# A nanobody against a bacterial peptidase

The starting design was a 119-residue nanobody that sat on a bacterial peptidase mainly through CDR2 and CDR3. However plausible they look, all structures and binding effects here were computed, not measured.

Target, possibly one domain of the enzyme: MNPMLVSRFRRILALLESAETLEDMNLPGLCLHQLKGNRRGTWAVKVSGNWHVTFRLKEGDIIDVDYEDYH

Starting nanobody: QVQLAETGGGLVQPGGARTLSCAASESLSDFRSMGWYRQAPGKPRELVAEINFLGETDYGDSLKGRFTISRDNAANTVNLQMNNLAPEDTALYYCNAEDSRIRSPKSYWGQGTQVTVSS

In silico complex, binder last:
Amino acid sequence: MNPMLVSRFRRILALLESAETLEDMNLPGLCLHQLKGNRRGTWAVKVSGNWHVTFRLKEGDIIDVDYEDYH
Amino acid sequence: QVQLAETGGGLVQPGGARTLSCAASESLSDFRSMGWYRQAPGKPRELVAEINFLGETDYGDSLKGRFTISRDNAANTVNLQMNNLAPEDTALYYCNAEDSRIRSPKSYWGQGTQVTVSS
């Protein structure tokens, strides 16, 4: 992962730790959205290109933080 | 205390249409999502439609594009347009809202409104 993507990834993780509401993550360029169908309940923010950080909101916590390529 | 009030249920003919409405006692901006679930006798409650604060929608797998959810922020309501209704759509329909907090969010439910498709 190139240094620019590592920096952006770390900033997204810091945001996940600090946010109080989901609206706090609705920032320009992050393209916050919810996945559909059997992945309903999973949220995503854009890192770069097709790469996203995904996470779920379950039982009062953020879980299953992952890094996915949307190909 | 958040209250959700459903209206629009009742008896409808097969092939008919009906709009359900859910009025919230607080601003819709207080919720990350609102939606409709249904439960027929002897079956588990299932998702019908959901709309989140971004305006994104999701639908239950069995609805085949017959249902449309929308928000009316001015009226403080979330509406479900149901078209081409069939007997399998007979159920108690519940409004649901999830508040916006990431940690320890509260979930709110209405009392439900009955939709009965006769034939």

Numbering runs sequentially along each chain, not by an antibody scheme. CDR2 lay across target W43 and the stretch from L32 to R40, where binder E50 formed a salt bridge to R40. CDR3 paired its backbone with target E20 and L22 and set binder I102 against target L22 and I62. Each trial was made on, and compared with, the best design so far, called the template.

## The patch around target L22

Trial 1 changed R to Y at position 32 and K to R at position 106, and contact with the target was predicted to weaken greatly. Binder R32, in CDR1, had rested on target L22 and L57, while K106 in CDR3 had no steady partner. The variant could not be placed with confidence. That made position 32 the likelier culprit, though the edits were not separated.

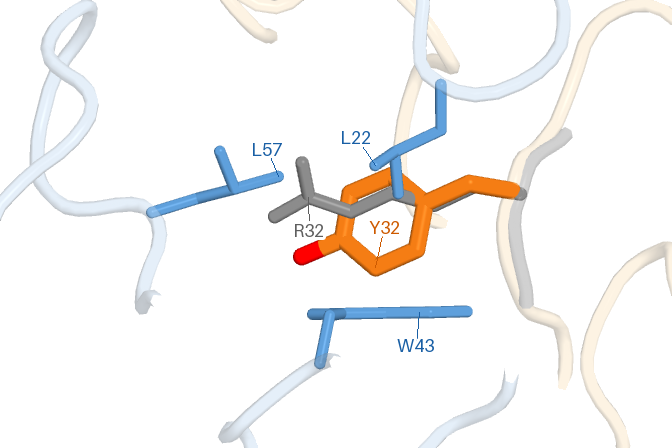
R to Y at position 32 near target L22, W43 and L57, with the old side chain gray, the new one orange and target residues blue. Here and below, any dashes link polar atoms that lie close in one sampled model; the text goes by what most predictions agree on, which may be fewer bonds.

With I to Y at position 102, in trial 2, the binder's modelled hold loosened sharply. Isoleucine had nestled against target A19 through L22 and I62, and tyrosine gave no reliable binding mode. A long ring ending in a hydroxyl may have fitted this largely apolar pocket poorly.

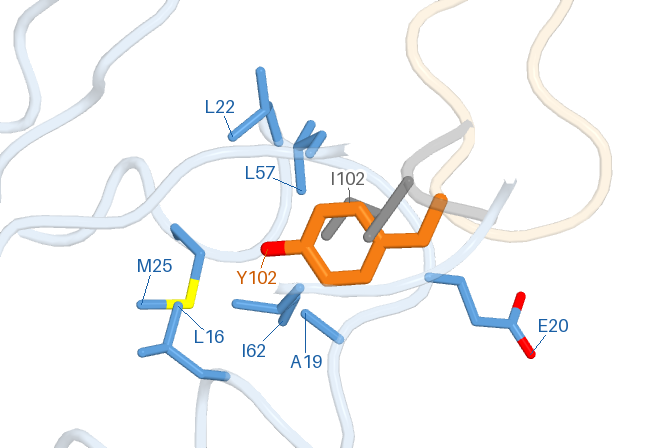
I to Y at position 102 among target A19, E20, L22, L57 and I62.

## CDR2 along target L32 to W43

Carrying E to I at position 56, the trial 3 design was predicted to be a far weaker binder. The glutamate had lain against target H33 and hydrogen-bonded to the backbone of Q34. An isoleucine side chain cannot make that bond, which may be why no convincing complex emerged.

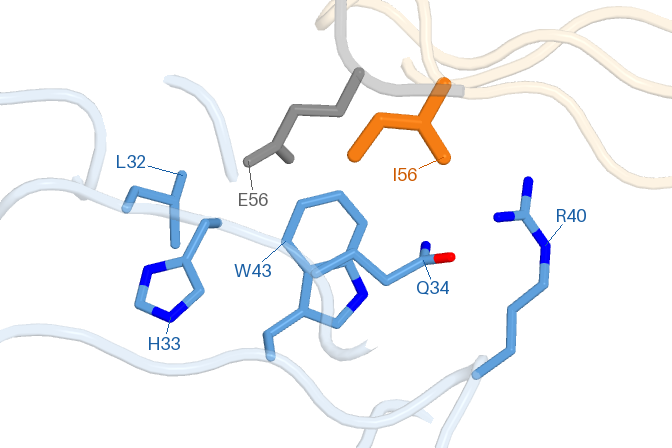
E to I at position 56 beside target L32, H33 and Q34.

Trial 4 paired D to F at position 58 with S to H at position 100, which seemed to help binding in the model. Position 58 gave up a hydrogen bond to the backbone of target G37, kept K36 and R40, and added Q34. Binder E50 also gained a hydrogen bond to target Q34. In CDR3, histidine kept the contacts with target T21 and the L22 backbone and reached E23. The phenyl ring plausibly suited the long aliphatic stems of lysine and arginine, but either edit could have contributed. Both entered the template.

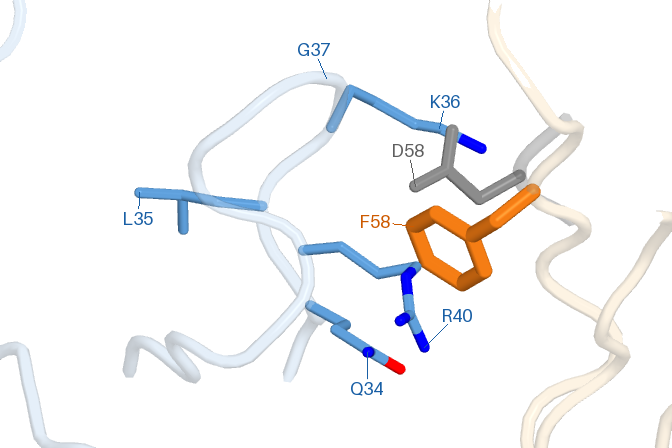
D to F at position 58 beside target Q34, K36, G37 and R40.

For trial 5, N to H at position 52 with L to V at position 54, the computed verdict was much worse. Binder N52 had touched target W43 and hydrogen-bonded to Q34, while binder L54 had leaned on target L32. No dependable pose remained, perhaps because histidine was too bulky or valine too short.

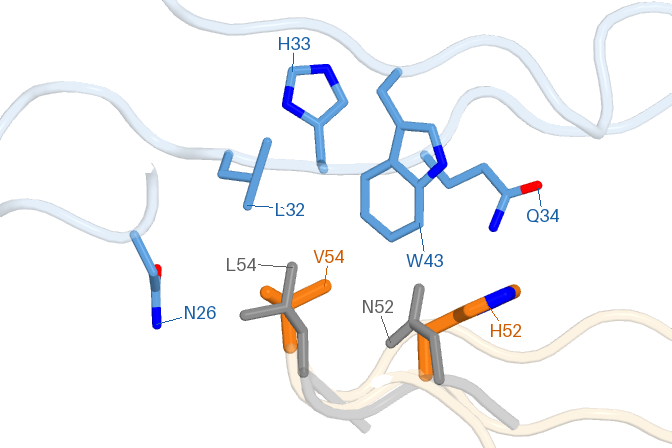
N to H at position 52 and L to V at position 54 near target L32, Q34 and W43.

## The pocket under CDR3

Trial 6 made H to M at position 100 and I to L at position 102, and the predicted consequence for complex formation was a gain. Methionine kept histidine's partners. Leucine kept isoleucine's and added target L57, while binder F53 picked up target L32. Moving the branch point outward may have filled the pocket better, although neither edit was tested alone. The pair was carried forward.

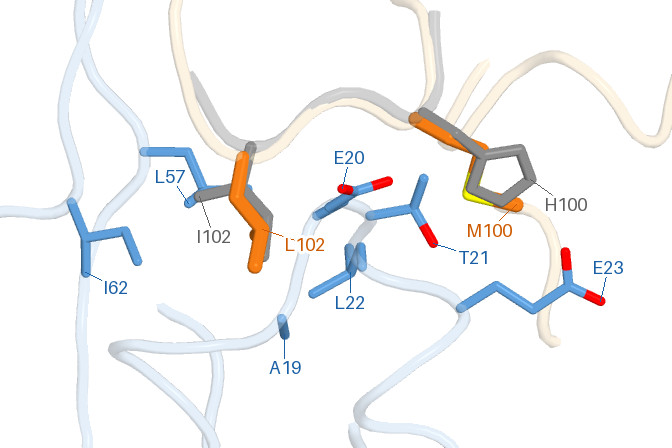
H to M at position 100 and I to L at position 102 with target T21, L22, E23, L57 and I62.

When L to F at position 102 was applied in trial 7, binding was expected to weaken. The ring reached additional target residues, L16, M25 and F55, and retained the backbone bond to E20 while no longer packing against it. These contacts did not readily explain the loss, though crowding was a possibility.

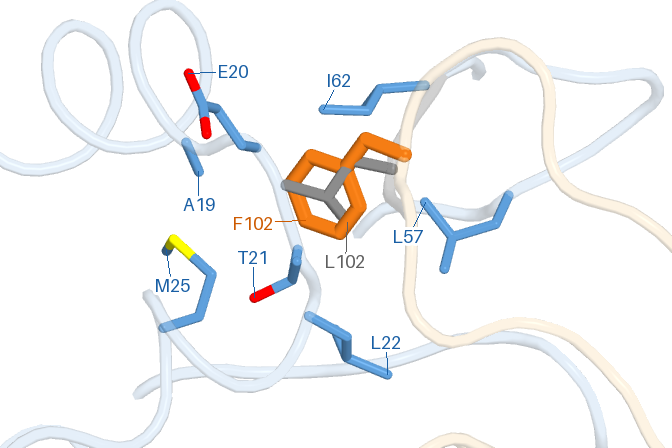
L to F at position 102 among target L22, M25, L57 and I62.

## Target R40, W43 and the pocket's rim

With N to Q at position 52 and F to W at position 58 present, in trial 8, the predicted hold slackened greatly. Glutamine still met target W43, but tryptophan retained only R40, losing Q34 and K36. Binder L47 also lost target R40, E50 its bond to target Q34, and F53 its contact with target E23. The larger side chains may have nudged this whole face out of register.

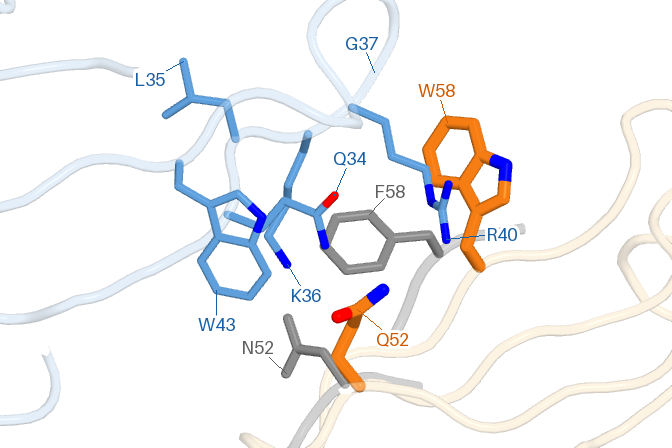
N to Q at position 52 and F to W at position 58 near target Q34, K36, R40 and W43.

Bearing R to K at position 32 and L to F at position 54, the trial 9 design was computed to bind far more weakly than the template. The old residues had covered target L22 and L57, and target L32, respectively. Although charge and hydrophobicity were conserved, the binder's placement became uncertain, suggesting that shape mattered at one or both sites.

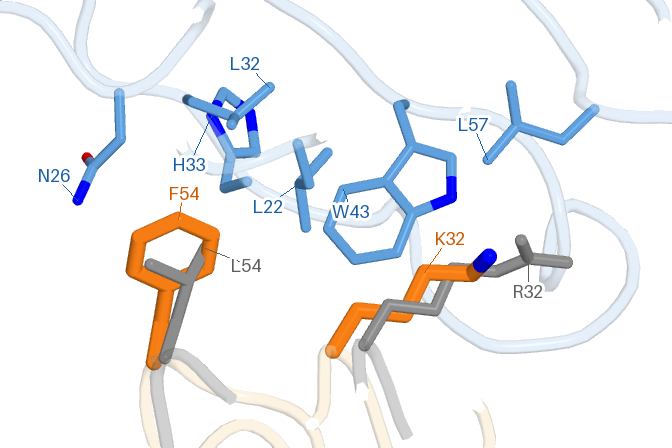
R to K at position 32 and L to F at position 54 near target L22, L32, W43 and L57.

Trial 10 combined F to D at position 58 with L to F at position 102, which appeared to hurt predicted binding badly. Aspartate regained the bond to target G37 but lost Q34. Phenylalanine again reached target L16, M25 and F55, and binder R103 lost a hydrogen bond to the L16 backbone. Since the drop exceeded that of trial 7, aspartate probably carried a cost of its own.

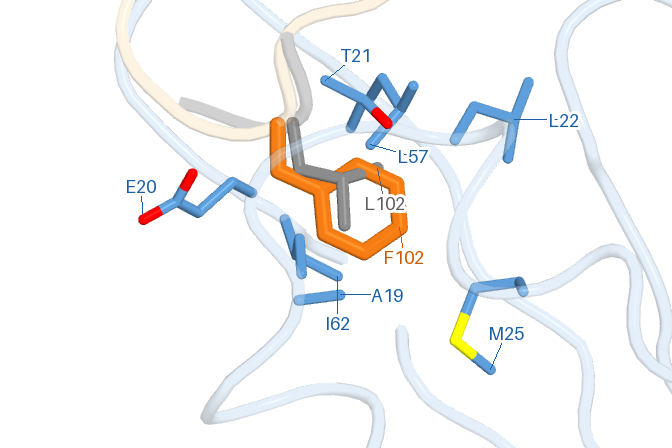
L to F at position 102 with target A19, L22, M25, L57 and I62.

On R to W at position 32 with M to H at position 100, in trial 11, the prediction was far worse. Tryptophan found no steady partner where arginine had met target L22 and L57. Histidine kept the backbone bond but lay against target L22 instead of T21 and E23, and binder F53 lost target L32. Histidine had served in an earlier template, so suspicion fell mainly on tryptophan.

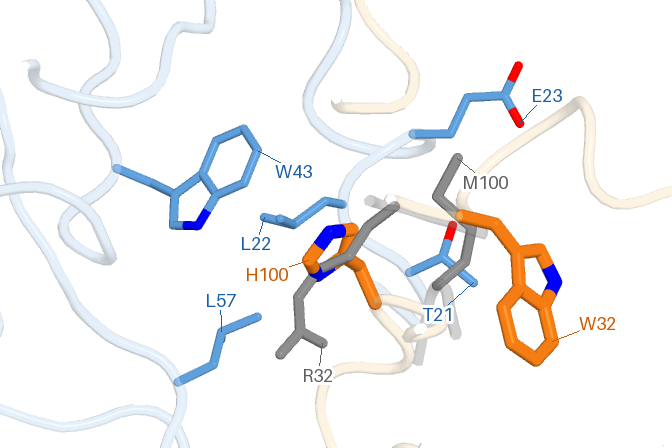
R to W at position 32 and M to H at position 100 near target T21, L22, E23 and L57.

In trial 12, F to N at position 58 meant a large loss in modelled complex formation. Asparagine touched target R40 but neither Q34 nor K36, and new packing of binder E50 on R40 did not compensate. This single edit suggested that the ring's broad coverage mattered.

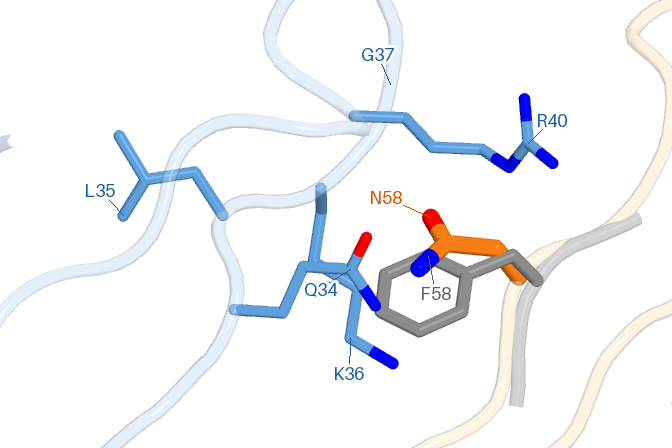
F to N at position 58 beside target Q34, K36 and R40.

When trial 13 applied F to L at position 58, the association was predicted to weaken markedly. Leucine likewise kept only target R40. Hydrophobicity alone was apparently insufficient, and the flat ring may have been needed to span target Q34 and K36 as well.

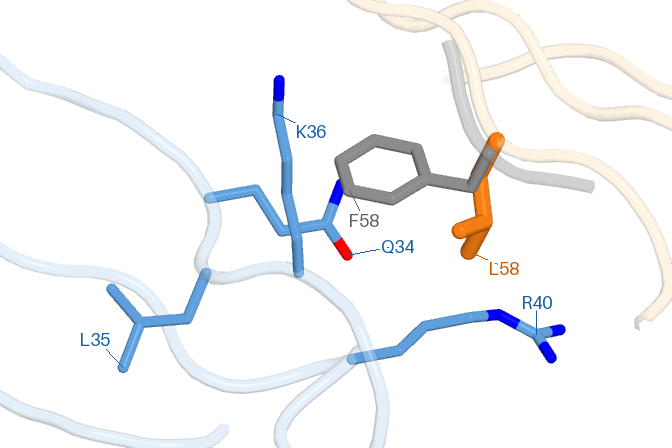
F to L at position 58 beside target Q34, L35, K36 and R40.

## The CDR3 backbone and the CDR2 face

Given P to G at position 105, in trial 14, the binder's computed hold tightened. Proline had only grazed target G60, whereas glycine made a backbone hydrogen bond with it. The neighbours followed: the backbones of binder L102 and S104 bonded to target I62 and D61, respectively, and binder R103 settled against target E17. Removing proline frees an amide NH and relaxes the chain, which probably let CDR3 align with the target strand. G105 joined the template.

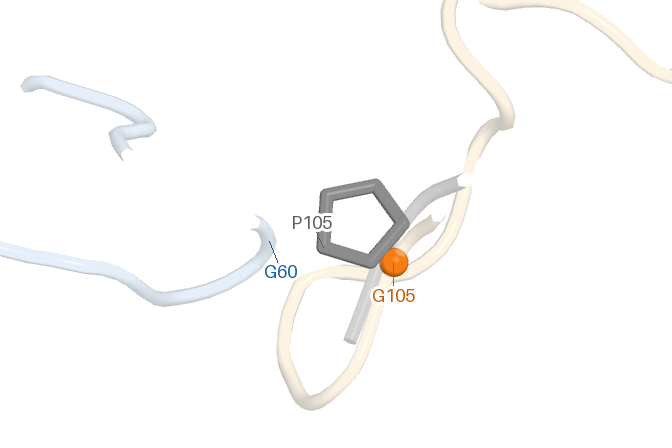
P to G at position 105 beside target G60.

Carrying S to R at position 29 and F to T at position 58, the trial 15 design was expected to be a weaker binder. In CDR1, arginine merely brushed target E23, where serine had made no steady contact. Threonine kept target R40 but lost Q34 and K36, which, given trials 12 and 13, was the likelier cause.

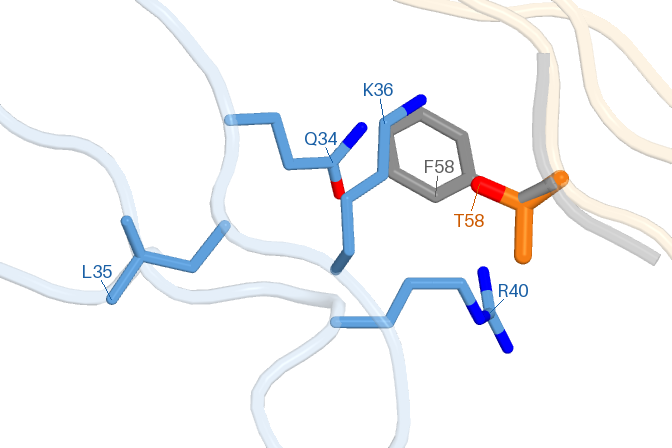
F to T at position 58 near target Q34, K36 and R40.

Trial 16 made L to I at position 102 and G to Q at position 105, which together seemed not to matter for predicted binding. Isoleucine kept the same packing partners but lost the backbone bond to target I62. Binder R103 lost its packing on target E17, and S104 its bond to target D61. Glutamine replaced glycine's bond to target G60 with packing there and a hydrogen bond to the D61 backbone, perhaps offsetting those losses. The template stayed unchanged.

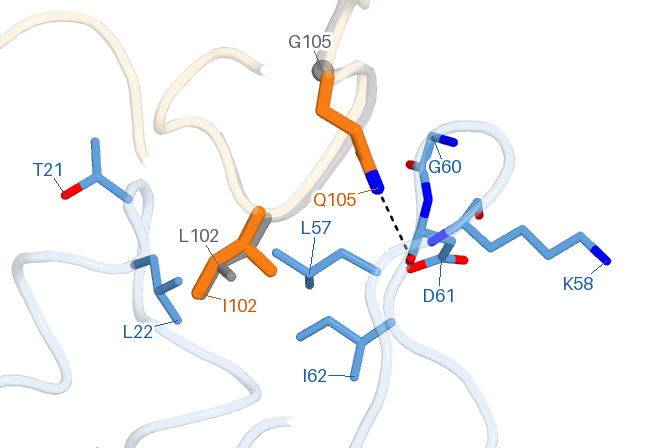
L to I at position 102 and G to Q at position 105 near target L22, L57, G60, D61 and I62.

For N to Y at position 52 with L to H at position 54, in trial 17, the computed call was far worse. Tyrosine added target Q34 to its contact with W43, while histidine left target L32 for W43. Binder L47, E50 and F53 lost their links to target R40, Q34 and L32, respectively. The new rings may have disrupted their neighbours' fit.

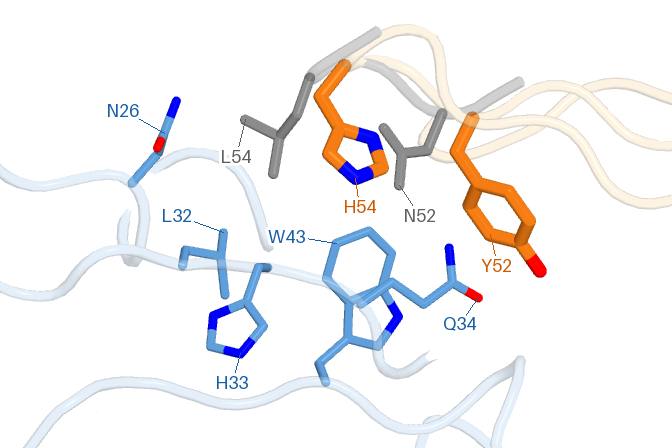
N to Y at position 52 and L to H at position 54 near target L32, Q34 and W43.

Trial 18 introduced F to N at position 53 and L to Y at position 102, with a large predicted loss in complex formation. Binder F53 had spanned target L22, E23, N26, L32 and W43, and binder L102 had filled the pocket. The variant had no trustworthy pose. Tyrosine had already fared badly in trial 2, so the cost of removing F53 could not be separated.

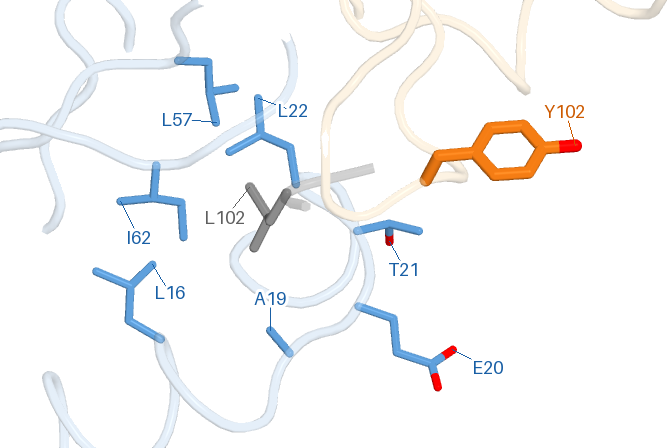
L to Y at position 102, laid onto the template's pose, among target L16, A19, L22, L57 and I62.

## The interface as a whole

The best design came from trial 14 and was predicted to bind far better than the start. It differed by D to F at position 58, S to M at position 100, I to L at position 102 and P to G at position 105.

Final nanobody: QVQLAETGGGLVQPGGARTLSCAASESLSDFRSMGWYRQAPGKPRELVAEINFLGETFYGDSLKGRFTISRDNAANTVNLQMNNLAPEDTALYYCNAEDMRLRSGKSYWGQGTQVTVSS

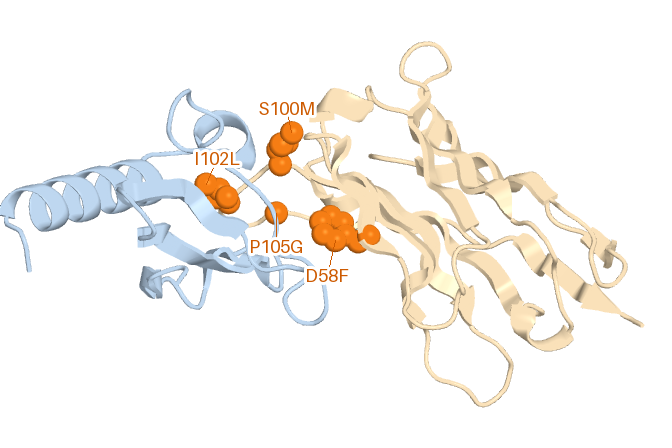
The final complex, with the target pale blue, the binder pale orange and side chains that differ from the start as orange spheres.

In CDR2, the predictions favored phenylalanine at binder position 58, lying across target Q34, K36 and R40. Every variant that replaced it did worse. Around it, the best design retained E50 against target R40 and Q34, E56 bonded to the target backbone, and F53 spread over the central surface. Compact N52 and aliphatic L54 were best left alone, although they were only changed in paired edits, as was R32 in CDR1.

In CDR3, the predictions favored a medium-sized aliphatic residue, leucine or isoleucine, at position 102, in the pocket of target L22, L57 and I62. Methionine at position 100 fitted across target T21 and E23. Position 105 did best with a residue able to hydrogen-bond to the target backbone at G60 or D61, as glycine and glutamine did. The things to avoid were aromatic rings at 102, proline at 105, isoleucine at 56, smaller side chains at 58 and, less certainly, added bulk at 32, 52 and 54.